Study Notes: A Nanobody Against a Sigma-70 Region 2 Domain

The target is an RNA polymerase sigma-70 region 2 domain-containing protein from Microbacteriaceae; the sequence used may be only one domain of it. Sigma factors help RNA polymerase recognise promoters.

Target sequence: MPSVTDLSDADLVDRTRSGNSTAFGELWRRHARAGRTIARSFTSIDADDLVAEAYTKIFHALSRGHGPIGSFRAYLFTTVRNVAST

The binder is a nanobody of 118 residues, numbered straight along the chain rather than by an antibody scheme.

Starting design: QVQLQESGGGLVQAGGSLRLSCAASGTIFSSLTMGWYRQAPGKERELVAGITTGGRTFYADSVKSRFTISRDNAKNTVYLQMNSLKPEDTAVYYCAALRLRDRPEFYWGQGTQVTVSS

Predicted starting complex, target first:
Amino acid sequence: MPSVTDLSDADLVDRTRSGNSTAFGELWRRHARAGRTIARSFTSIDADDLVAEAYTKIFHALSRGHGPIGSFRAYLFTTVRNVAST
Amino acid sequence: QVQLQESGGGLVQAGGSLRLSCAASGTIFSSLTMGWYRQAPGKERELVAGITTGGRTFYADSVKSRFTISRDNAKNTVYLQMNSLKPEDTAVYYCAALRLRDRPEFYWGQGTQVTVSS
């Protein structure tokens, strides 16, 4: 009933865990700029690739019932950092 | 509408090889992050491999060094070369596409069965 744009990050995470890719798209819309900023702090050349890998891995983790317990933004930072170190 | 068509699945003996293909249509292929997922009966769907628009590749630990993802932007196709196959690689393999522009969308293929017999 409510639009995904009206849901909290926590609600969007829960819906993504249930297989709702539209909810994951809204998480991306809200946080993509921060994700790019985080990626650029680790690299200047392939920031978009780091973000793409990070979001793929976040989607995978959520689909398996894992992912953030708390802040999505903090989880995104950690994921991008881990992706950058490999 | 983005459409993904997998091919190349089948029955193979352990230690053997298969190459999966996924042809994409309905969008600019070079703008997609492509991936392969798999789901065995009674198991959760898991990420197997991914390849970004820039060519960065990533793999599940369980397939590292055995599987290679690649893409051919001229043919709008992503590949998964699977070597040294094991019975535990038996699953339906799904092609996936992620468009990370203004509003990202995730697209799935229909899946192709890979069966590895001992």
């Amino acid at each position: 009933m409510p639009s995904v744009t009206d849901l909290s990050d926590a609600d969007l995470v829960d819906r993504t865990r249930s297989g709702n890719s539209t909810a994951f798209g809204e998480l991306w819309r809200r946080h993509a700029r921060a994700g790019r900023t985080i990626a650029r702090s680790f690299t200047s050349i392939d920031a978009d690739d780091l973000v793409a890998e990070a979001y793929t891995k976040i989607f995978h983790a959520l689909s398996r019932g894992h992912g953030p317990i708390g802040s999505f933004r903090a989880y995104l930072f950690t994921t991008v950092r881990n992706v950058a170190s490999t | 509408q983005v459409q993904l068509q997998e091919s190349g699945g089948g029955l193979v003996q352990a230690g053997g090889s298969l190459r999966l293909s996924c042809a994409a249509s309905g969008t600019i292929f070079s703008s997609l992050t492509m991936g392969w997922y798999r789901q065995a009966p009674g198991k959760e769907r898991e990420l197997v491999a991914g390849i970004t628009t820039g060519g960065r590749t990533f793999y599940a630990d369980s397939v590292k060094s055995r599987f290679t993802i690649s893409r051919d932007n001229a043919k709008n196709t992503v590949y998964l070369q699977m070597n040294s196959l094991k019975p535990e690689d038996t699953a339906v393999y799904y092609c996936a596409a992620l468009r990370l522009r203004d509003r990202p969308e995730f697209y799935w293929g229909q899946g192709t069965q890979v069966t590895v017999s001992s």

Every structure and every outcome here is computed by a prediction model; none has been tested in the laboratory.

The starting design sits mainly on target helices. From the binder's CDR2, T52 and the backbone of G54 hydrogen-bond to target D49, R56 forms salt bridges with target D46 and E53, and F58 packs against target E53, T56 and K57. From CDR3, L100 and P104 lie against target W28, while F106 rests on target F59. Framework residues add to this: E44 pairs with target R64, L47 packs on target T56 and H60, and W108 touches target F59.

Each step below makes one or two replacements in the best design so far. Try to guess the outcome before reading the result.

Step 1. What happens with T53K/G54K, two lysines side by side in CDR2? Binder T53 makes only slight contact with target D49, and binder G54 gives that same D49 a backbone hydrogen bond. Result: No clear predicted change, so the best design so far stays as it is. K54 now packs against target D49 without the backbone hydrogen bond, and K53 only grazes target D48 and D49. Lysine's positive charge suits this acidic patch in principle, but no salt bridge appears, which may be why nothing is gained.

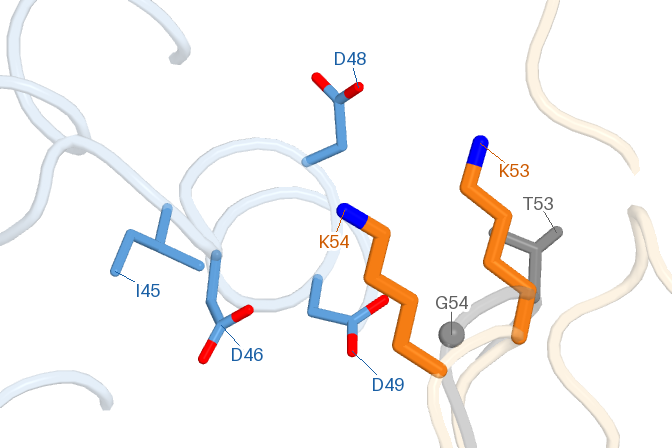
Close-up of T53K/G54K, with the old side chains gray, the new ones orange, and target residues I45, D46, D48 and D49 blue. Here and below, any dashes link polar atoms that lie close in one sampled model; the discussion ignores those that don't recur across predictions.

Step 2. Can a smaller nonpolar residue do the work of an aromatic one in CDR3? The replacement is F106L, and binder F106 packs on target F59. Result: The prediction is a draw, and F106 is kept. L106 packs on the same target F59. Both side chains are nonpolar, which probably explains why the swap matters so little.

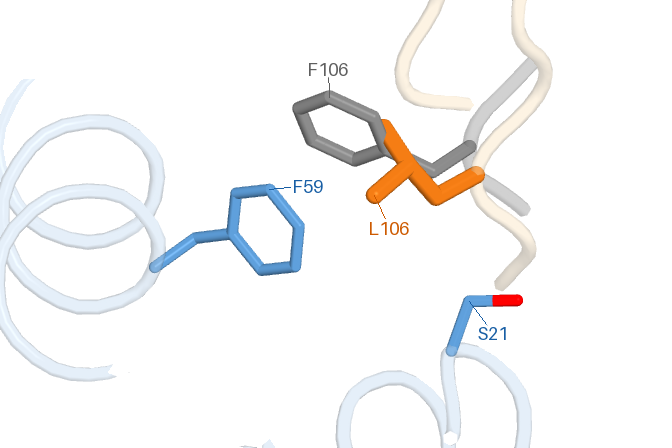
Close-up of F106L beside target residues S21 and F59.

Step 3. What does R56S/L98R do? Binder R56, in CDR2, has salt bridges with target D46 and E53, packs on target D49 and L50, and hydrogen-bonds to the backbone of target V83. Binder L98, in CDR3, lightly touches target T56. Result: A large predicted loss; both replacements are dropped. The model no longer places the binder with confidence, so there are no new contacts to read. S56 offers neither arginine's charge nor its bulk, a likely handicap, but the two replacements came together and the blame cannot be divided.

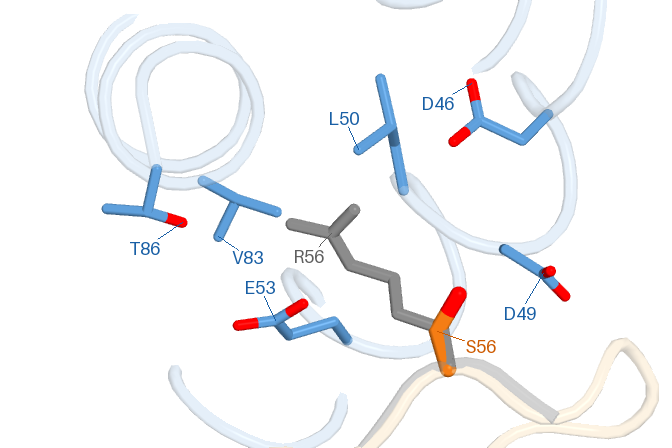
Close-up of R56S, laid onto the earlier design's pose, with target residues D46, D49, L50, E53, V83 and T86.

Step 4. How does R56V/P104F fare? Binder R56 has the same set of contacts as in step 3, and binder P104, in CDR3, packs on target G25 and W28. Result: Another large predicted loss, and the best design so far is unchanged. Again the model finds no placement it trusts. Valine lacks arginine's charge and much of its size, which may hurt, though this pair cannot show which replacement is responsible.

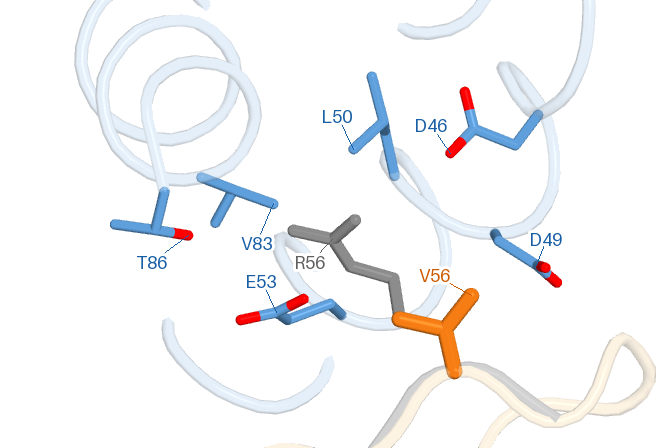
Close-up of R56V, laid onto the earlier design's pose, with target residues D46, D49, L50, E53, V83 and T86.

Step 5. Would a longer, nonpolar side chain in CDR1 help? The replacement is T33M, where binder T33 only brushes target A52 and T56. Result: A predicted loss, so T33 stays. M33 does pack on target A52 and T56, and the backbone of binder L100 gains a hydrogen bond to target W28. On contacts alone this looks like an improvement, so they do not explain the result.

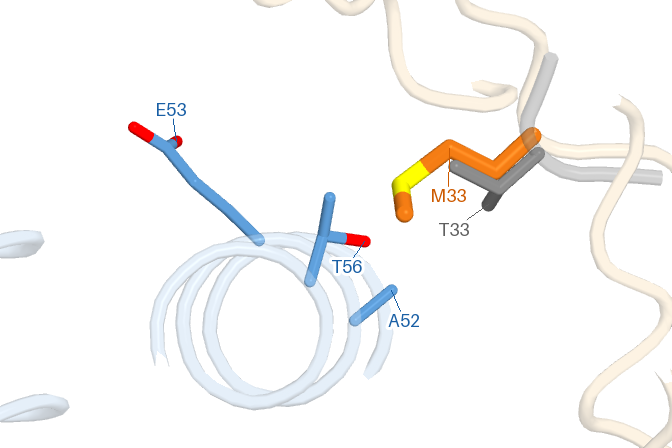
Close-up of T33M with target residues A52, E53 and T56.

Step 6. What if the aromatic residue at 106 becomes an acid, F106E? Binder F106 still packs on target F59. Result: A predicted gain, and E106 is carried forward. The new side chain hydrogen-bonds to target Y55 and keeps its packing on target F59. Nearby, binder T33 now packs on target A52, L98 on Y55 and L100 on V51. A likely reason is that glutamate adds a polar partner for the tyrosine without giving up the contact with F59.

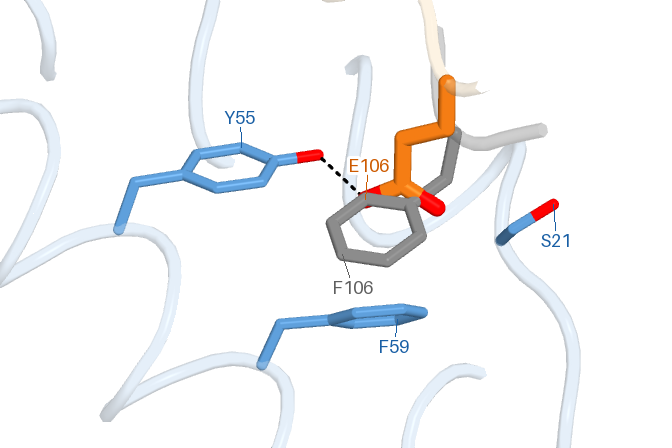
Close-up of F106E with target residues S21, Y55 and F59.

Step 7. Is there room for a larger ring at L100F? Binder L100, in CDR3, packs on target W28, V51, A52 and Y55. Result: The predicted loss is large, and L100 remains. The model offers no reliable pose for F100, so its contacts are unknown. Phenylalanine is bulkier than leucine, and it may simply not fit among so many neighbours.

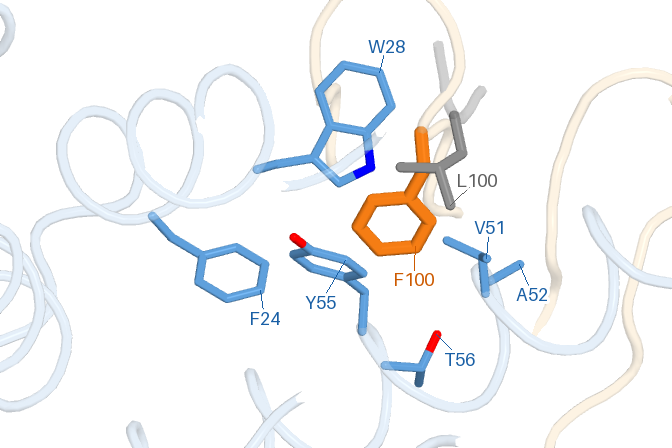
Close-up of L100F with target residues F24, W28, V51, A52, Y55 and T56.

Step 8. What follows from T53I/E106D? Binder T53 slightly touches target D49, while binder E106 hydrogen-bonds to target Y55 and packs on target F59. Result: A large predicted loss; neither replacement is kept. Confidence in the binding pose disappears. Aspartate keeps the negative charge but is shorter than glutamate, so it may not reach the same partners. I53 changed at the same time, however, and its share is unknown.

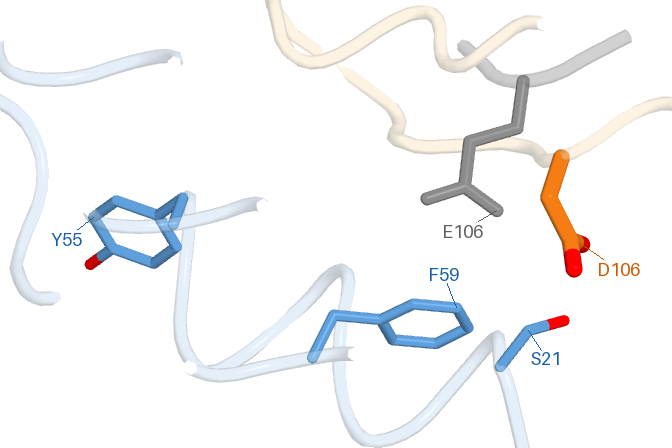
Close-up of E106D with target residues S21, Y55 and F59.

Step 9. What does P104F do on its own? Binder P104 packs on target G25, W28 and Y55. Result: A predicted gain, and F104 joins E106 in the best design so far. F104 packs on target S21, F24, G25 and F59, leaving W28 and Y55. Elsewhere, binder Y37 gains packing on target H60, and T52 on A52, while L47 loses T56. The aromatic ring probably suits a site containing F24 and F59. This replacement was also half of the losing pair in step 4, but there it came with R56V and without E106.

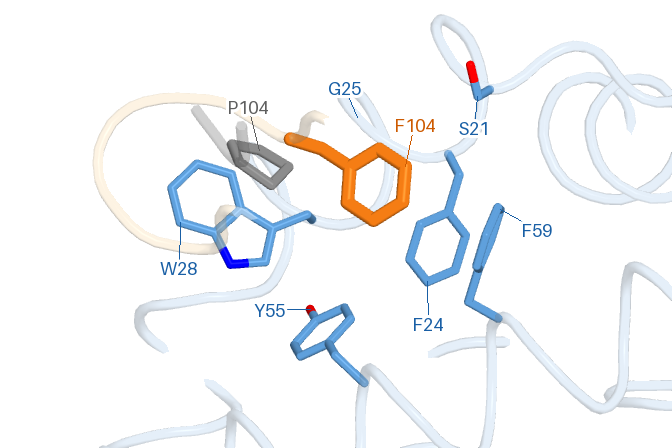
Close-up of P104F with target residues S21, F24, G25, W28, Y55 and F59.

Step 10. Could an arginine at G54R exploit the acidic patch? Binder G54 has its backbone hydrogen bond to target D49. Result: A predicted loss, so G54 stays. R54 forms a salt bridge with target D46 and packs on target D46 and D49, but the backbone hydrogen bond is gone. The opposite charges match well, so the contacts do not readily explain the loss.

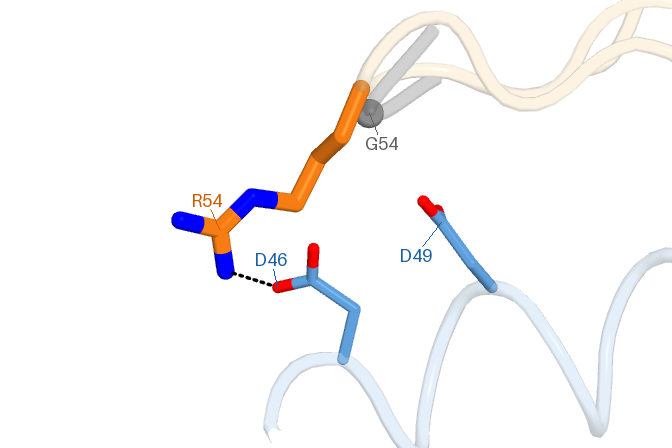
Close-up of G54R with target residues D46 and D49.

Step 11. How does G54A/F58M behave? Binder G54 makes the same backbone hydrogen bond to target D49, and binder F58, also in CDR2, packs on target E53 and T56. Result: The model predicts a large loss, and both original residues are retained. It gives no dependable pose. Methionine lacks phenylalanine's aromatic ring, which may matter here, but A54 arrived with it and the two effects cannot be separated.

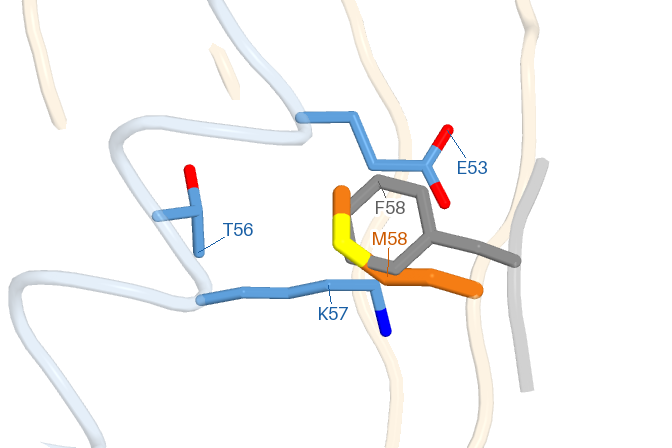
Close-up of F58M with target residues E53, T56 and K57.

Step 12. Can histidine replace threonine at T52H? Binder T52 hydrogen-bonds to target D49 and packs on target D49 and A52. Result: A large predicted loss; T52 is kept. No trustworthy pose remains to show what H52 would touch. Histidine is considerably larger than threonine, so crowding is a plausible reason.

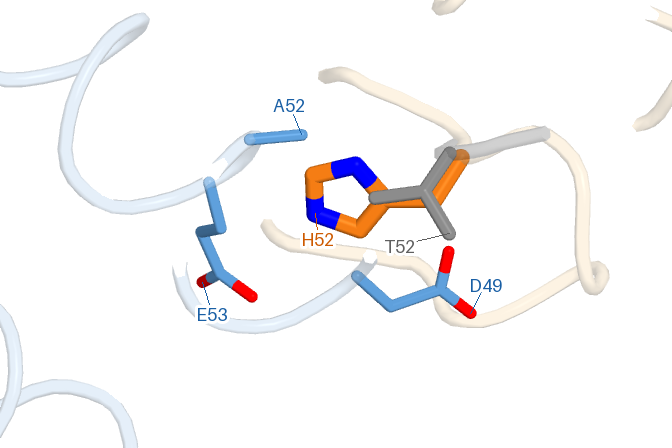
Close-up of T52H with target residues D49, A52 and E53.

Step 13. What does R101G/D102P do to the tip of CDR3? Binder R101 only skims target W28, and binder D102 has no steady contact with the target. Result: A predicted gain, and both replacements are carried forward. P102 packs on target W28, while G101 lightly touches target G25 and W28. Binder E44 gains a hydrogen bond to target H66, and the backbone of R45 gains one to H60; L100 loses Y55 and F104 loses G25. Proline's nonpolar ring probably suits the tryptophan better than aspartate's charge, but the pair must share the credit.

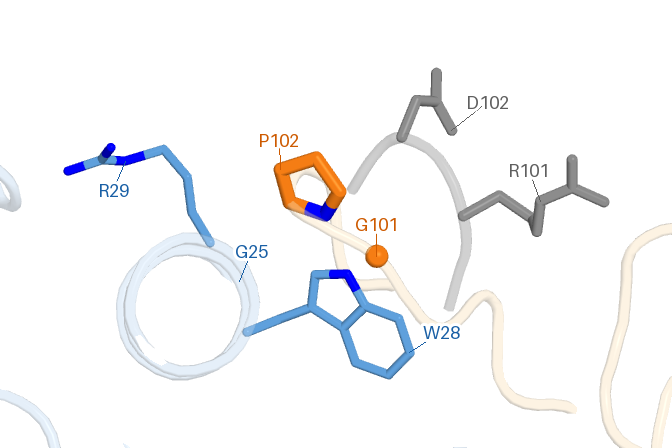
Close-up of R101G/D102P, with the old binder laid onto the new pose and target residues G25, W28 and R29.

Step 14. Does a small polar side chain help at G101S? Binder G101 lightly touches target G25 and W28. Result: A predicted loss, so G101 stays. S101 only grazes target W28, and binder P102 no longer packs there. The hydrogen bonds from binder E44 and R45 to target H66 and H60 also vanish, although L100 gains a backbone hydrogen bond to W28 and F104 regains G25. Losing the nonpolar contact between P102 and W28 may be part of the cause.

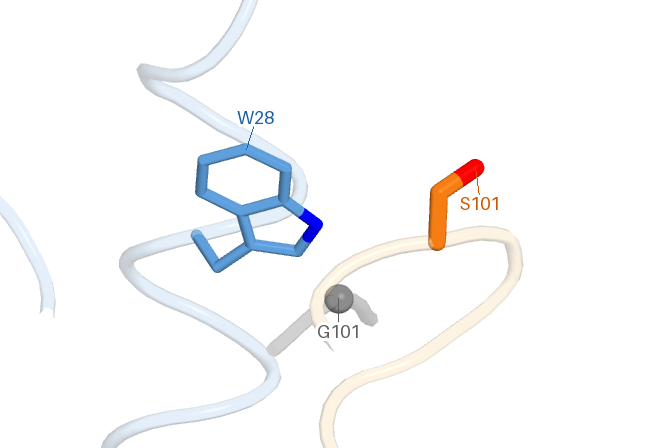
Close-up of G101S with target residue W28.

Step 15. Is an aromatic residue better at L98F? Binder L98 packs on target T56 and F59. Result: No clear predicted difference, and L98 is retained. F98 keeps target F59 but loses T56, and the hydrogen bonds from binder E44 and R45 to target H66 and H60 disappear. Both side chains are nonpolar, which may be why the exchange is tolerated.

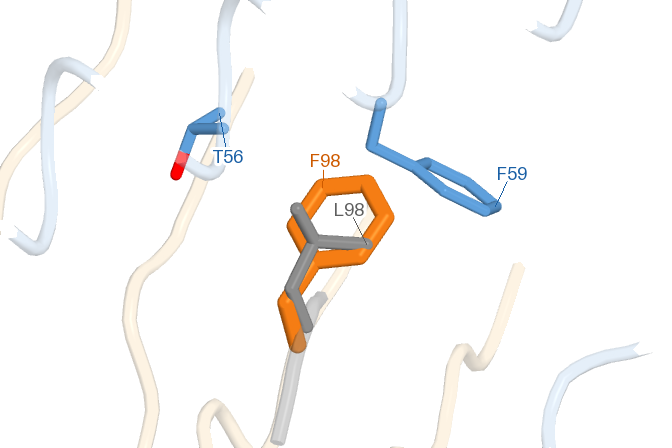
Close-up of L98F with target residues T56 and F59.

Step 16. What comes of G54R/E106A? Binder G54 has its backbone hydrogen bond to target D49, and binder E106 now packs on target F59 without the earlier bond to Y55. Result: Predicted binding is about level, so neither replacement is adopted. R54 forms a salt bridge with target D48, and A106 still packs on F59. Binder T52 loses its packing on target A52, and R56 loses L50. The new charge pairing may offset those losses, but the pair hides each separate effect.

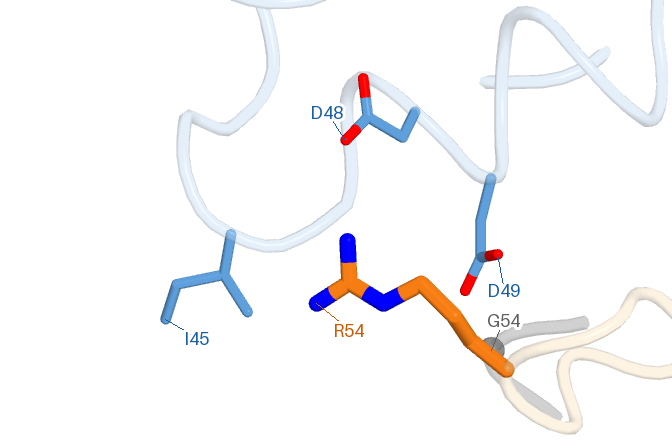
Close-up of G54R with target residues I45, D48 and D49.

Step 17. Can R56F trade charge for an aromatic ring? Binder R56 packs on target D49 and L50, has a salt bridge with target E53, and hydrogen-bonds to the backbone of target V83. Result: Neither a clear gain nor a clear loss is predicted, and R56 stays. F56 packs on target I45, D49 and L50. Binder L47 gains packing on target K57, while G54 loses its backbone hydrogen bond to D49. Nonpolar contact with I45 and L50 probably makes up for the lost charge.

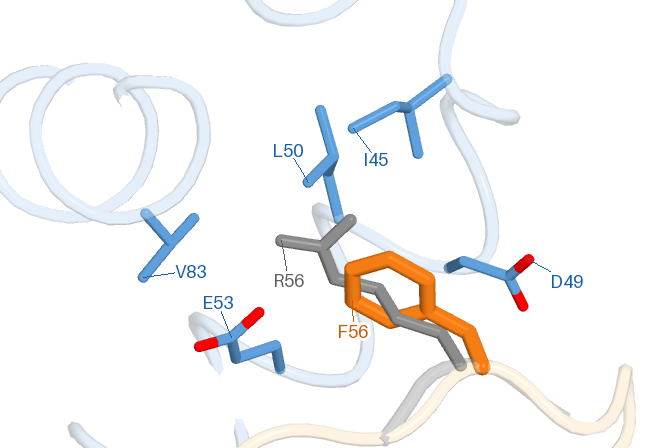
Close-up of R56F with target residues I45, D49, L50, E53 and V83.

The overall best is the design reached at step 13, carrying F106E, P104F and R101G/D102P. It shows a large predicted gain over the starting design, with a confidently modelled interface.

Final design: QVQLQESGGGLVQAGGSLRLSCAASGTIFSSLTMGWYRQAPGKERELVAGITTGGRTFYADSVKSRFTISRDNAKNTVYLQMNSLKPEDTAVYYCAALRLGPRFEEYWGQGTQVTVSS

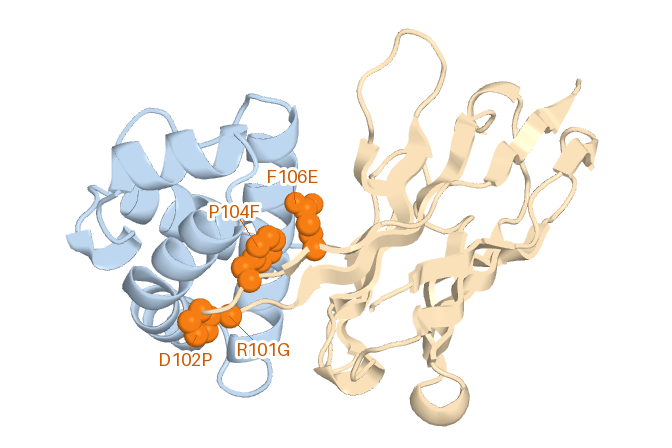
The whole final complex, with the target pale blue, the binder pale orange, and the side chains that differ from the start shown as orange spheres.

What does this target want from a binder? The predictions favor a CDR3 that lays nonpolar side chains against the target's aromatic residues. Position 104 favors phenylalanine, near F24 and F59. Position 100 favors leucine over the bulkier phenylalanine. Position 98 accepts leucine or phenylalanine; arginine there was tried only within a losing pair. G101/P102 is favored as a pair, with P102 on W28, and serine at 101 is a step back.

Position 106 is subtler. Glutamate beats phenylalanine in the step that tests it alone, yet its hydrogen bond to Y55 is absent from the final design, and alanine holds level when paired with G54R. The lasting need for an acid is therefore uncertain.

In CDR2, the predictions favor keeping T52, which meets D49 and A52, and avoiding histidine there. Position 56 works with arginine, which pairs with E53, or with phenylalanine, which packs on I45 and L50; serine and valine appear only in losing pairs. Keeping F58 looks prudent, though methionine was never tried alone. At 54, glycine remains the safe choice: added positive charge brings no predicted gain, despite the acidic residues nearby.

In CDR1, T33 is favored over methionine, a reminder that more contacts do not guarantee a better prediction.